The target is a Grh/CP2 DB domain-containing protein from Gnathostomata.

Target sequence: MVRPRLTIYVCQESQQVRDPQHEHEDGDGSSGTFFVYHAVYLEELTAAELMEKLAQLFRVPAQQIQQIYKQGPTGIHVLVSDEMIQNFQDESCFVLDTMKAESNDSYHIILK

Starting nanobody, numbered sequentially along the chain: EVQLVESGGGLVQAGGSLRLSCVASGIISPLNWAAWYRQPPGNERDWVATIAGDITTYADSVKGRFTVSRDNAKNTLYLQMNSLEPEDTATYYCWDLLNLIWGQGTLVTVSS

Modelled complex:
């Protein structure tokens, strides 16, 4: 069996899904919110592959996604390179956010 | 289960305006990541606009004429369409990027 793949899980930021069975009080402005994650399977482990698969998942034109960044501990944004993807842990979970790109027709995706 | 229902389509003269609505039901959440598509008669679905977090993007053909907005209290996504032209005639679909589901569509016919 060949394993040239990495699995990550992604969900969009700000999904407010009320679930009465899942309450959490600490830090809570977030009153029982949970997130819906989707699996993304990577085979080539490149930034280009990740951008294309996210665009396919969201059914948006791939040209809208200009770059992917990873948010670091201090809130700085680090460009997601092929090398960084190759070092992602399998089954990592990310919450996605967006940041305005220089073009009015595009944005960057932020992995949190 | 989340369901999307579009409404607001109809017959309008060129130069006119319409506002389309997409109401999400089944799970209480705002449509923070969503898109509008349209399918002209006999053609494929074409991307129209995306709202991703606080960022909106538009196809070149509708830029300056169409505006995406949302009302979190009503769990509703809107598409304001101004300066309509006959080439805007299509069935318009809402796409929820979180749950990866389509609405049923609402027909817009623009007559000259």
């Amino acid at each position: 069996m060949v394993r040239p793949r990495l699995t990550i899980y992604v969900c969009q930021e700000s999904q407010q899904v009320r679930d009465p069975q899942h309450e959490h009080e600490d830090g809570d402005g977030s009153s029982g919110t949970f997130f819906v994650y989707h699996a993304v399977y990577l085979e080539e482990l490149t930034a280009a592959e990740l951008m294309e698969k996210l665009a396919q998942l969201f059914r948006v034109p791939a040209q809208q996604i200009q770059q992917i960044y990873k948010q670091g501990p201090t809130g700085i944004h680090v460009l997601v390179s092929d090398e960084m993807i190759q070092n992602f842990q399998d089954e990592s979970c990310f919450v996605l956010d967006t940041m305005k790109a220089e073009s009015n027709d595009s944005y960057h995706i932020i992995l949190k | 289960e989340v369901q999307l229902v579009e409404s607001g389509g109809g017959l309008v003269q060129a130069g006119g305006s319409l506002r389309l609505s997409c109401v999400a039901s089944g799970i209480i959440s705002p449509l923070n990541w969503a898109a509008w598509y349209r399918q002209p008669p006999g053609n494929e679905r074409d991307w129209v606009a995306t709202i991703a977090g606080d960022i909106t993007t538009y196809a070149d053909s509708v830029k300056g004429r169409f505006t995406v907005s949302r009302d979190n209290a009503k769990n509703t996504l809107y598409l304001q369409m101004n300066s309509l032209e006959p080439e805007d005639t299509a069935t318009y679909y809402c796409w929820d990027l979180l749950n990866l589901i389509w609405g049923q569509g609402t027909l817009v016919t623009v007559s000259s």

All structures and binding effects described here are computed, and none has been measured.

The first variant, W33Y in CDR1, underperforms the starting design in silico by a wide margin. The binder's Trp33 lies against the target's Gln12, Phe58, Leu96, Asp97 and Thr98. With tyrosine, no reliable complex is predicted. A smaller, more polar ring probably cannot cover the surface that the indole spans.

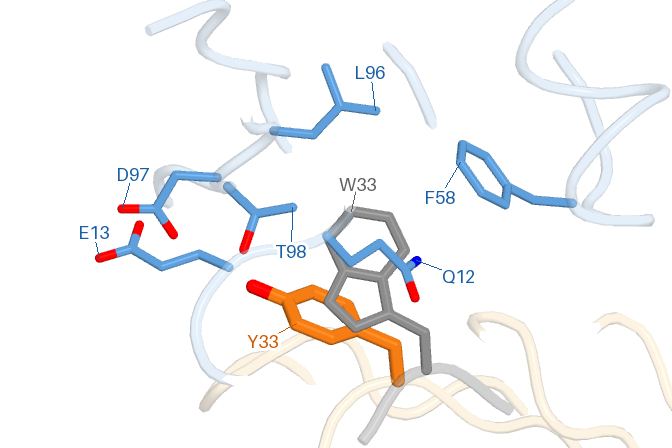
W33Y near the target's Gln12, Phe58, Leu96 and Thr98, with the old side chain in gray, the new one in orange and target residues in blue. Dashes in these pictures mark polar contacts in a single prediction; the text follows the consensus of the predictions, so the two can differ.

With I55L in CDR2, the modelled interaction gets much weaker. Ile55 rests on the target's Thr98, Met99, Lys100 and Tyr107, while the leucine variant finds no dependable binding position. The two side chains are equal in size, which suggests that shape matters: isoleucine branches next to the backbone, and leucine one carbon further out.

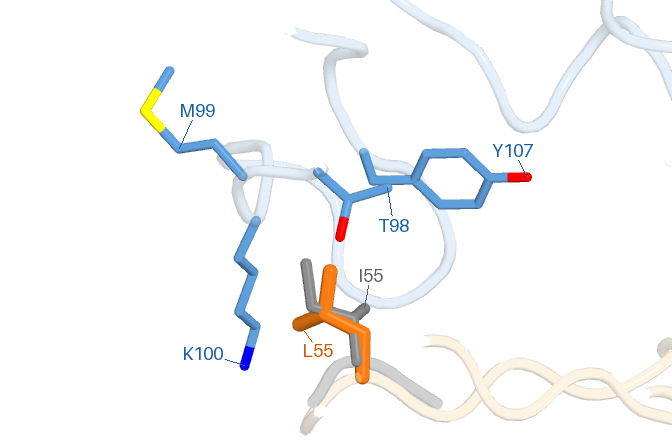
I55L beside the target's Thr98, Met99, Lys100 and Tyr107.

W95Y, in CDR3, is a far poorer predicted binder. Trp95 hydrogen-bonds to the backbone of the target's Phe58 and leans against both Phe58 and Arg59. The variant's placement is too uncertain to read contacts from. Tyrosine can also donate a hydrogen bond, but from a different position on a smaller ring, so it may be unable to bond and pack at once.

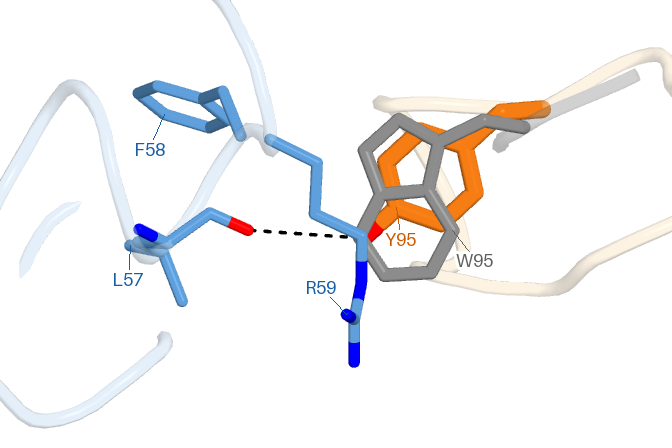
W95Y with the target's Leu57, Phe58 and Arg59.

L97K, also in CDR3, is greatly inferior by the score. The binder's Leu97 makes a nonpolar contact with the target's Phe58, and with lysine no convincing complex forms in the model. The likely cost is a positive charge in a hydrophobic spot close to the target's Arg59.

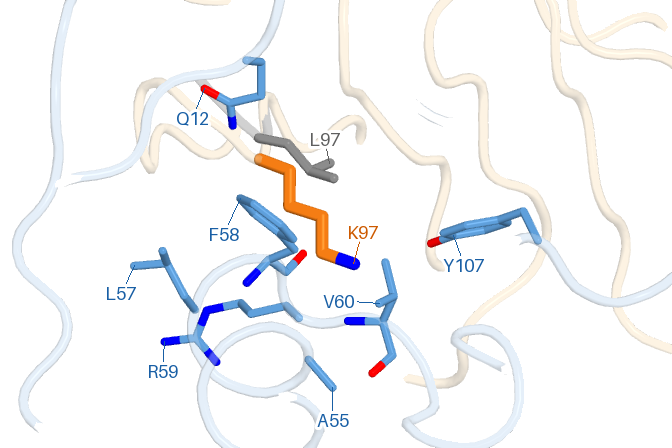
L97K, overlaid on the parent's pose, among the target's Gln12, Phe58, Arg59 and Val60.

At the same position, L97M outperforms the starting design in silico by a wide margin and becomes the parent. Met97 keeps the contact with the target's Phe58, reaches Val60 as well, and adds a backbone hydrogen bond to Gln12. Methionine is long and flexible like lysine but uncharged, so the site appears to reward reach when the side chain stays nonpolar.

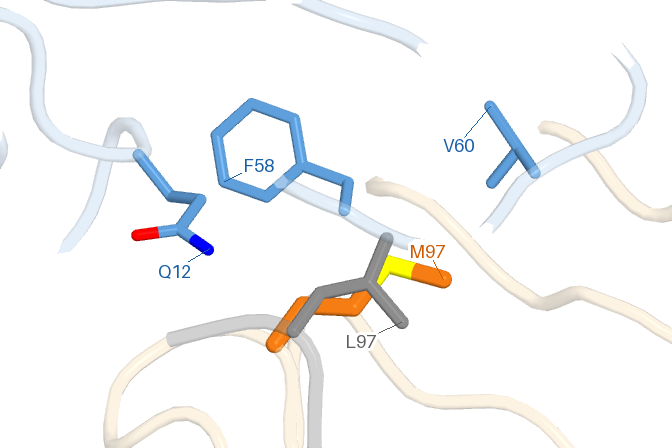
L97M against the target's Gln12, Phe58 and Val60.

W33F makes the modelled interaction much weaker than the parent's. Phe33 still touches the target's Gln12 and Thr98 but loses Phe58, Leu96 and Asp97. Since phenylalanine has no hydroxyl and fares badly just as tyrosine does, the shared problem is probably the smaller ring.

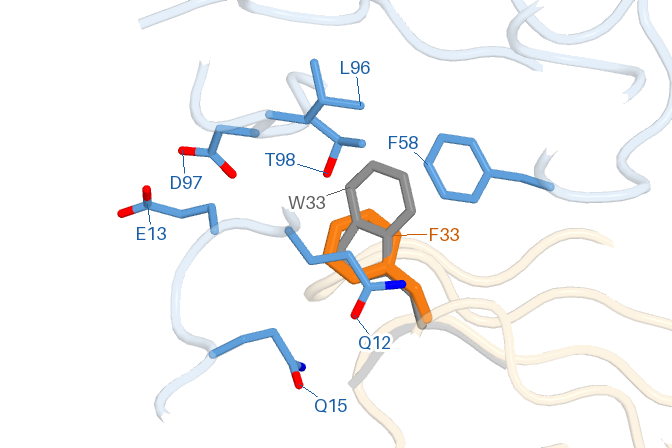
W33F with the target's Gln12, Phe58, Leu96, Asp97 and Thr98.

L100R, in CDR3, gives a far poorer predicted binder. Like the leucine, the binder's Arg100 lies against the target's His38 and Leu57, and it adds a hydrogen bond to the Leu57 backbone. However, it also brings a positive charge near the target's Arg59. Elsewhere, the binder's Thr50 and Ala52 gain contacts, but Trp102 leaves Arg59 and Met97 loses its bond to Gln12. Repulsion and these losses plausibly outweigh the gains.

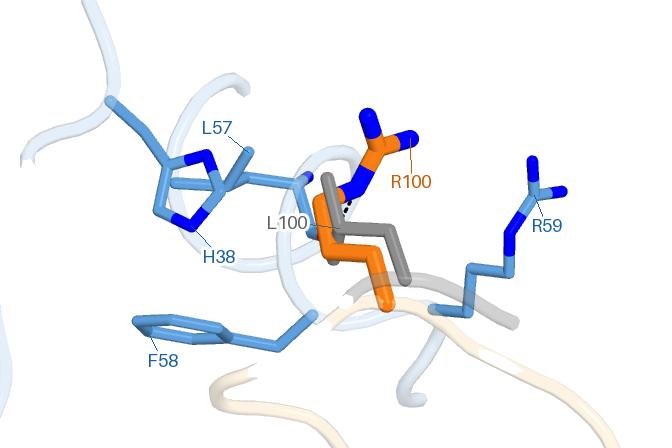
L100R near the target's His38, Leu57 and Arg59.

L100F also underperforms heavily in silico. The phenylalanine meets the same target residues as leucine, His38 and Leu57, so the contacts do not explain the drop. Both replacements are larger than leucine, and limited room may be a common cause.

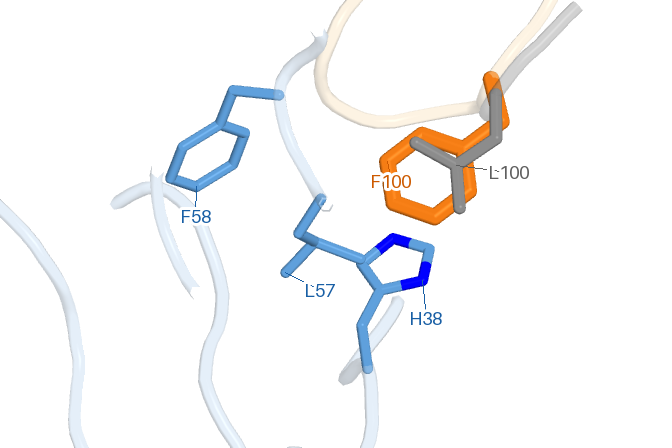
L100F beside the target's His38, Leu57 and Phe58.

G53D, in CDR2, is far inferior to the parent by the score. Gly53 only grazes the target's Thr98. Aspartate hydrogen-bonds to that residue but places its negative charge near the target's Asp97. The binder's Ala52 loses its backbone bond to Thr98, and its Thr57 comes off the target's Tyr107. New contacts from the binder's Ile28 and Thr50 do not compensate. Charge repulsion, or the loss of glycine's backbone freedom, may be unsettling the loop.

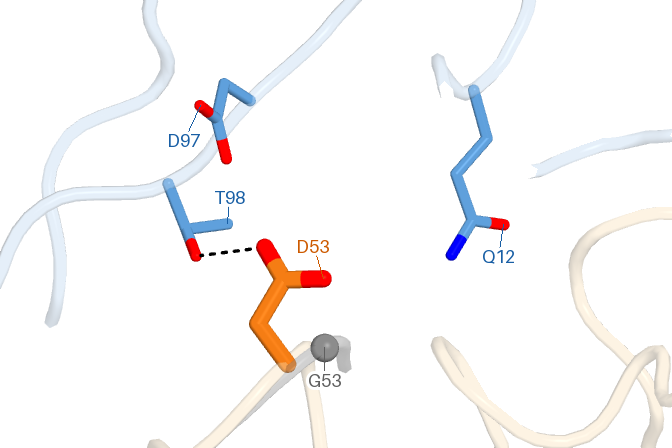
G53D next to the target's Gln12, Asp97 and Thr98.

With I55V the modelled interaction gets stronger, and this variant, which retains Met97, becomes the parent. In the previous parent, Ile55 touches only the target's Lys100 and Tyr107, whereas Val55 also lies against Thr98 and Met99. Valine keeps the branch next to the backbone that leucine lacks, and being one carbon smaller than isoleucine may let it settle closer to this strand.

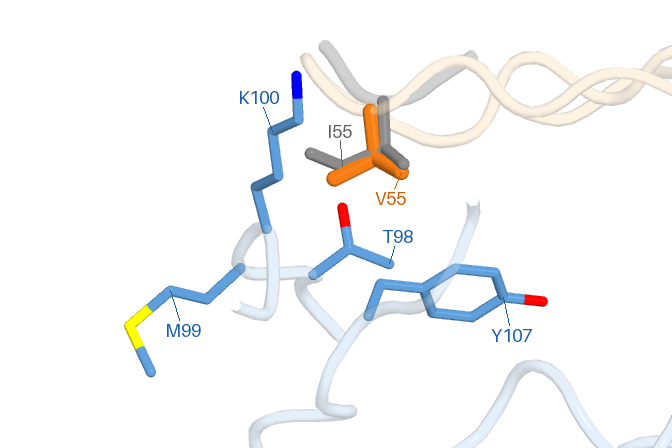
I55V against the target's Thr98, Met99, Lys100 and Tyr107.

The next variant combines P30H in CDR1, T57L in CDR2 and L98N in CDR3, and is a much poorer predicted binder. His30 contacts the target's Ser14 and Gln15, where proline only brushed Gln15 and Gln16. The binder's Asn98 gives up leucine's contact with the target's Val36, keeps the backbone bond to His38, and adds hydrogen bonds to Gln12 and Gln15. The binder's Leu57 adds a contact with the target's Ser106 but cannot make threonine's hydrogen bond to Gln64, and Val55 slips off the target's Thr98. This variant alone cannot show which change is responsible.

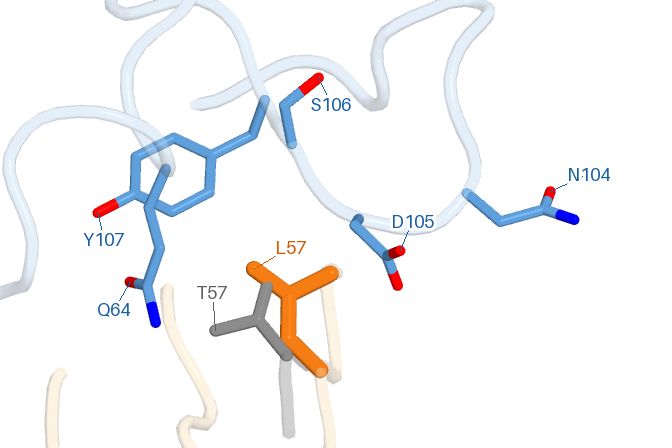
T57L, one of the combined changes, near the target's Gln64, Asp105, Ser106 and Tyr107.

Combining P30H and L98N with A52L in CDR2 outperforms the parent in silico, and all three changes are carried forward. Leu52 preserves alanine's backbone hydrogen bond to the target's Thr98 and adds nonpolar contact with Thr98 and Tyr107. The binder's Asn98 drops leucine's contacts with the target's Gln12 and Gln15, but hydrogen-bonds to the Val36 backbone and keeps the bond to His38. His30 only skims the target's Gln15 and Val17. Elsewhere, the binder's Ile28 gains contact with the target's Phe34, while Met97 loses its bond to Gln12. The added packing and the Val36 bond may both help, but no single change can be credited.

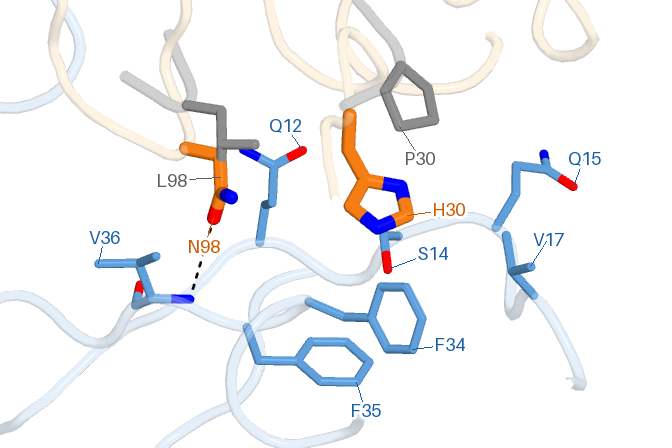
L98N and P30H with the target's Gln12, Gln15, Val17, Phe34 and Val36.

L52R is greatly inferior to this new parent by the score. Leu52 fits against the target's Thr98 and Tyr107, and the arginine variant cannot be placed on the target with any certainty. A long, charged side chain is probably hard to accommodate in that space, even with the target's Asp97 nearby.

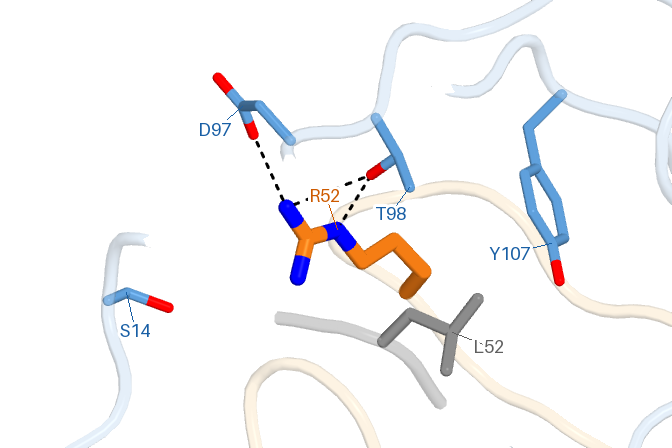
L52R near the target's Asp97, Thr98 and Tyr107.

T56M, in CDR2, leaves the modelled interaction essentially unchanged, and the parent stays. Thr56 makes only glancing contact with the target's Lys100 and Asp105, and methionine does likewise with Asn104. A new hydrogen bond from the binder's Arg70 to the target's Gln15 brings no evident benefit. Position 56 seems too peripheral to matter much.

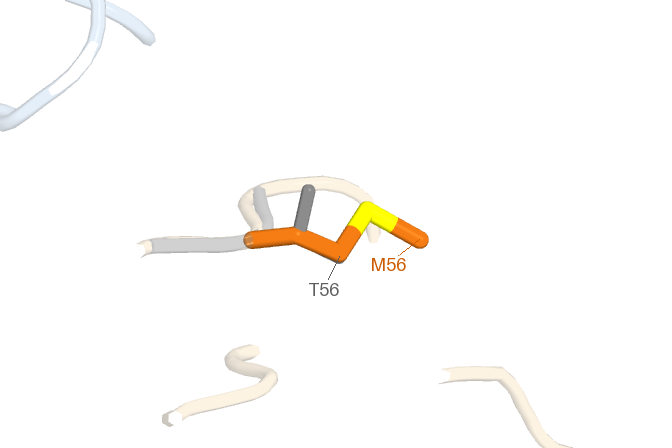
T56M, with no target residue close enough to be drawn.

L52F underperforms sharply in silico. Phe52 keeps contact with the target's Thr98 and Tyr107 and reaches Val60, but the backbone hydrogen bond to Thr98 disappears. So do the bonds from the binder's Trp33 to the target's Gln12 and from its Asn98 to Val36. The bulky ring may push the binder out of register, which would fit a size limit that arginine also exceeds.

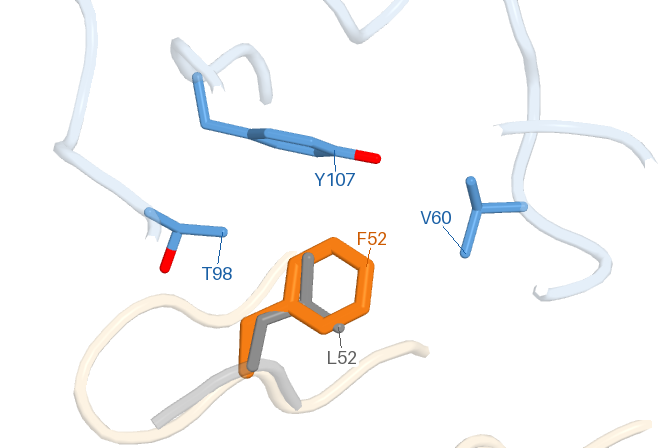
L52F against the target's Val60, Thr98 and Tyr107.

T57L on its own is a far poorer predicted binder. Leucine still touches the target's Gln64, Asp105 and Tyr107 but has no hydroxyl to bond with Gln64. The binder's Met97 regains its bond to the target's Gln12, while Ile28 leaves Phe34, and Trp33 and Asn98 lose their bonds to Gln12 and Val36. Threonine's hydrogen bond probably helps anchor the pose, and this change may well account for the drop in the earlier combination that contained it.

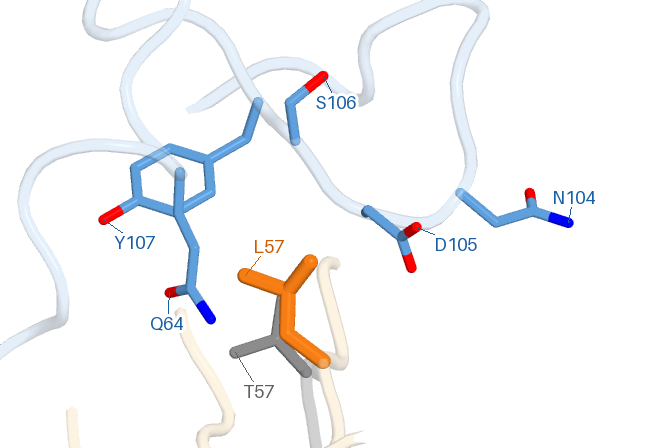
T57L with the target's Gln64, Asp105 and Tyr107.

With V55A, the modelled interaction gets weaker. In this parent, Val55 touches the target's Thr98, Lys100 and Tyr107, and alanine reaches only Tyr107. Hydrogen bonds from the binder's Asn32, Trp33 and Asn98 to the target's Glu13, Gln12 and Val36, respectively, are also lost. A methyl group appears too small to fill the space that valine occupies.

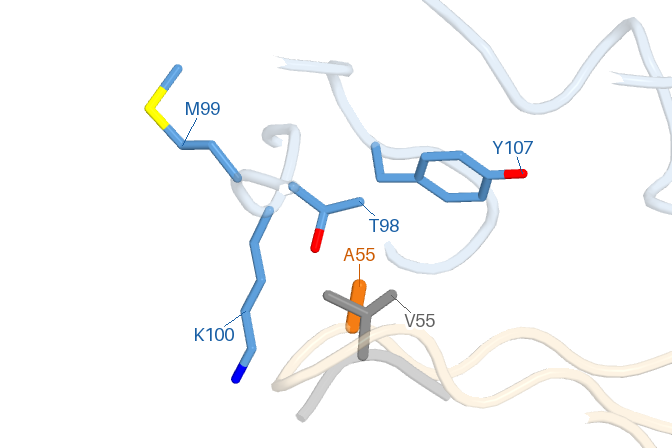
V55A beside the target's Thr98, Lys100 and Tyr107.

The best design overall carries P30H, A52L, I55V, L97M and L98N. It is a far better predicted binder than the starting nanobody, and its interface is modelled with confidence.

Final sequence: EVQLVESGGGLVQAGGSLRLSCVASGIISHLNWAAWYRQPPGNERDWVATILGDVTTYADSVKGRFTVSRDNAKNTLYLQMNSLEPEDTATYYCWDMNNLIWGQGTLVTVSS

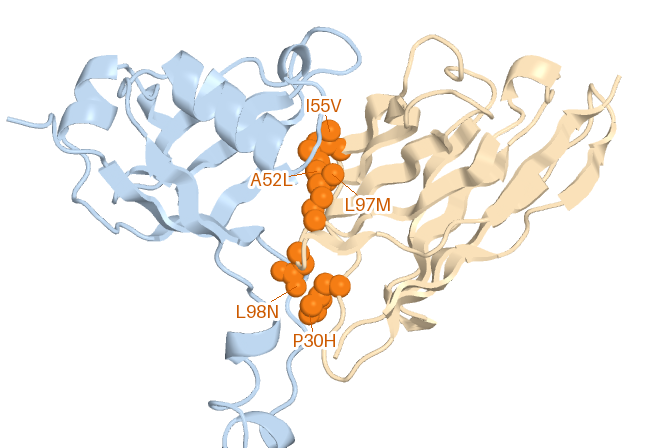
The final complex, with the target in pale blue, the binder in pale orange and side chains that differ from the start as orange spheres.

The predictions favor a binder that surrounds the target's Phe58 with large, uncharged side chains. Trp33 bridges it to Gln12 and the Leu96 to Thr98 strand, Trp95 bonds to its backbone, and Met97 extends to Val60. Met97 is the largest modelled gain from a single change. The binder's framework residues Tyr37 and Trp102 flank the target's Arg59, Trp47 covers Pro61 and Gln64, and Lys63 forms a salt bridge with Asp105, though none of these binder positions was varied.

Along the target's Thr98, Lys100 and Tyr107, the models prefer moderate aliphatic side chains: leucine at binder position 52 and valine at 55, with glycine kept at 53. They also favor Thr57 for its hydrogen bond to the target's Gln64, and Leu100 against the target's His38 and Leu57. The binder's Asn98 supplies a bond to the target's Val36 backbone, but like His30 and Leu52 it was introduced only in combination.

The changes to avoid, by these predictions, are smaller rings at binder positions 33 and 95, bulkier side chains at 52 and 100, and leucine at 55 or 57. Alanine at 55 carries a milder penalty. Positive charge near the target's Arg59 and negative charge near its Asp97 are both disfavored, even when the new side chain adds a hydrogen bond.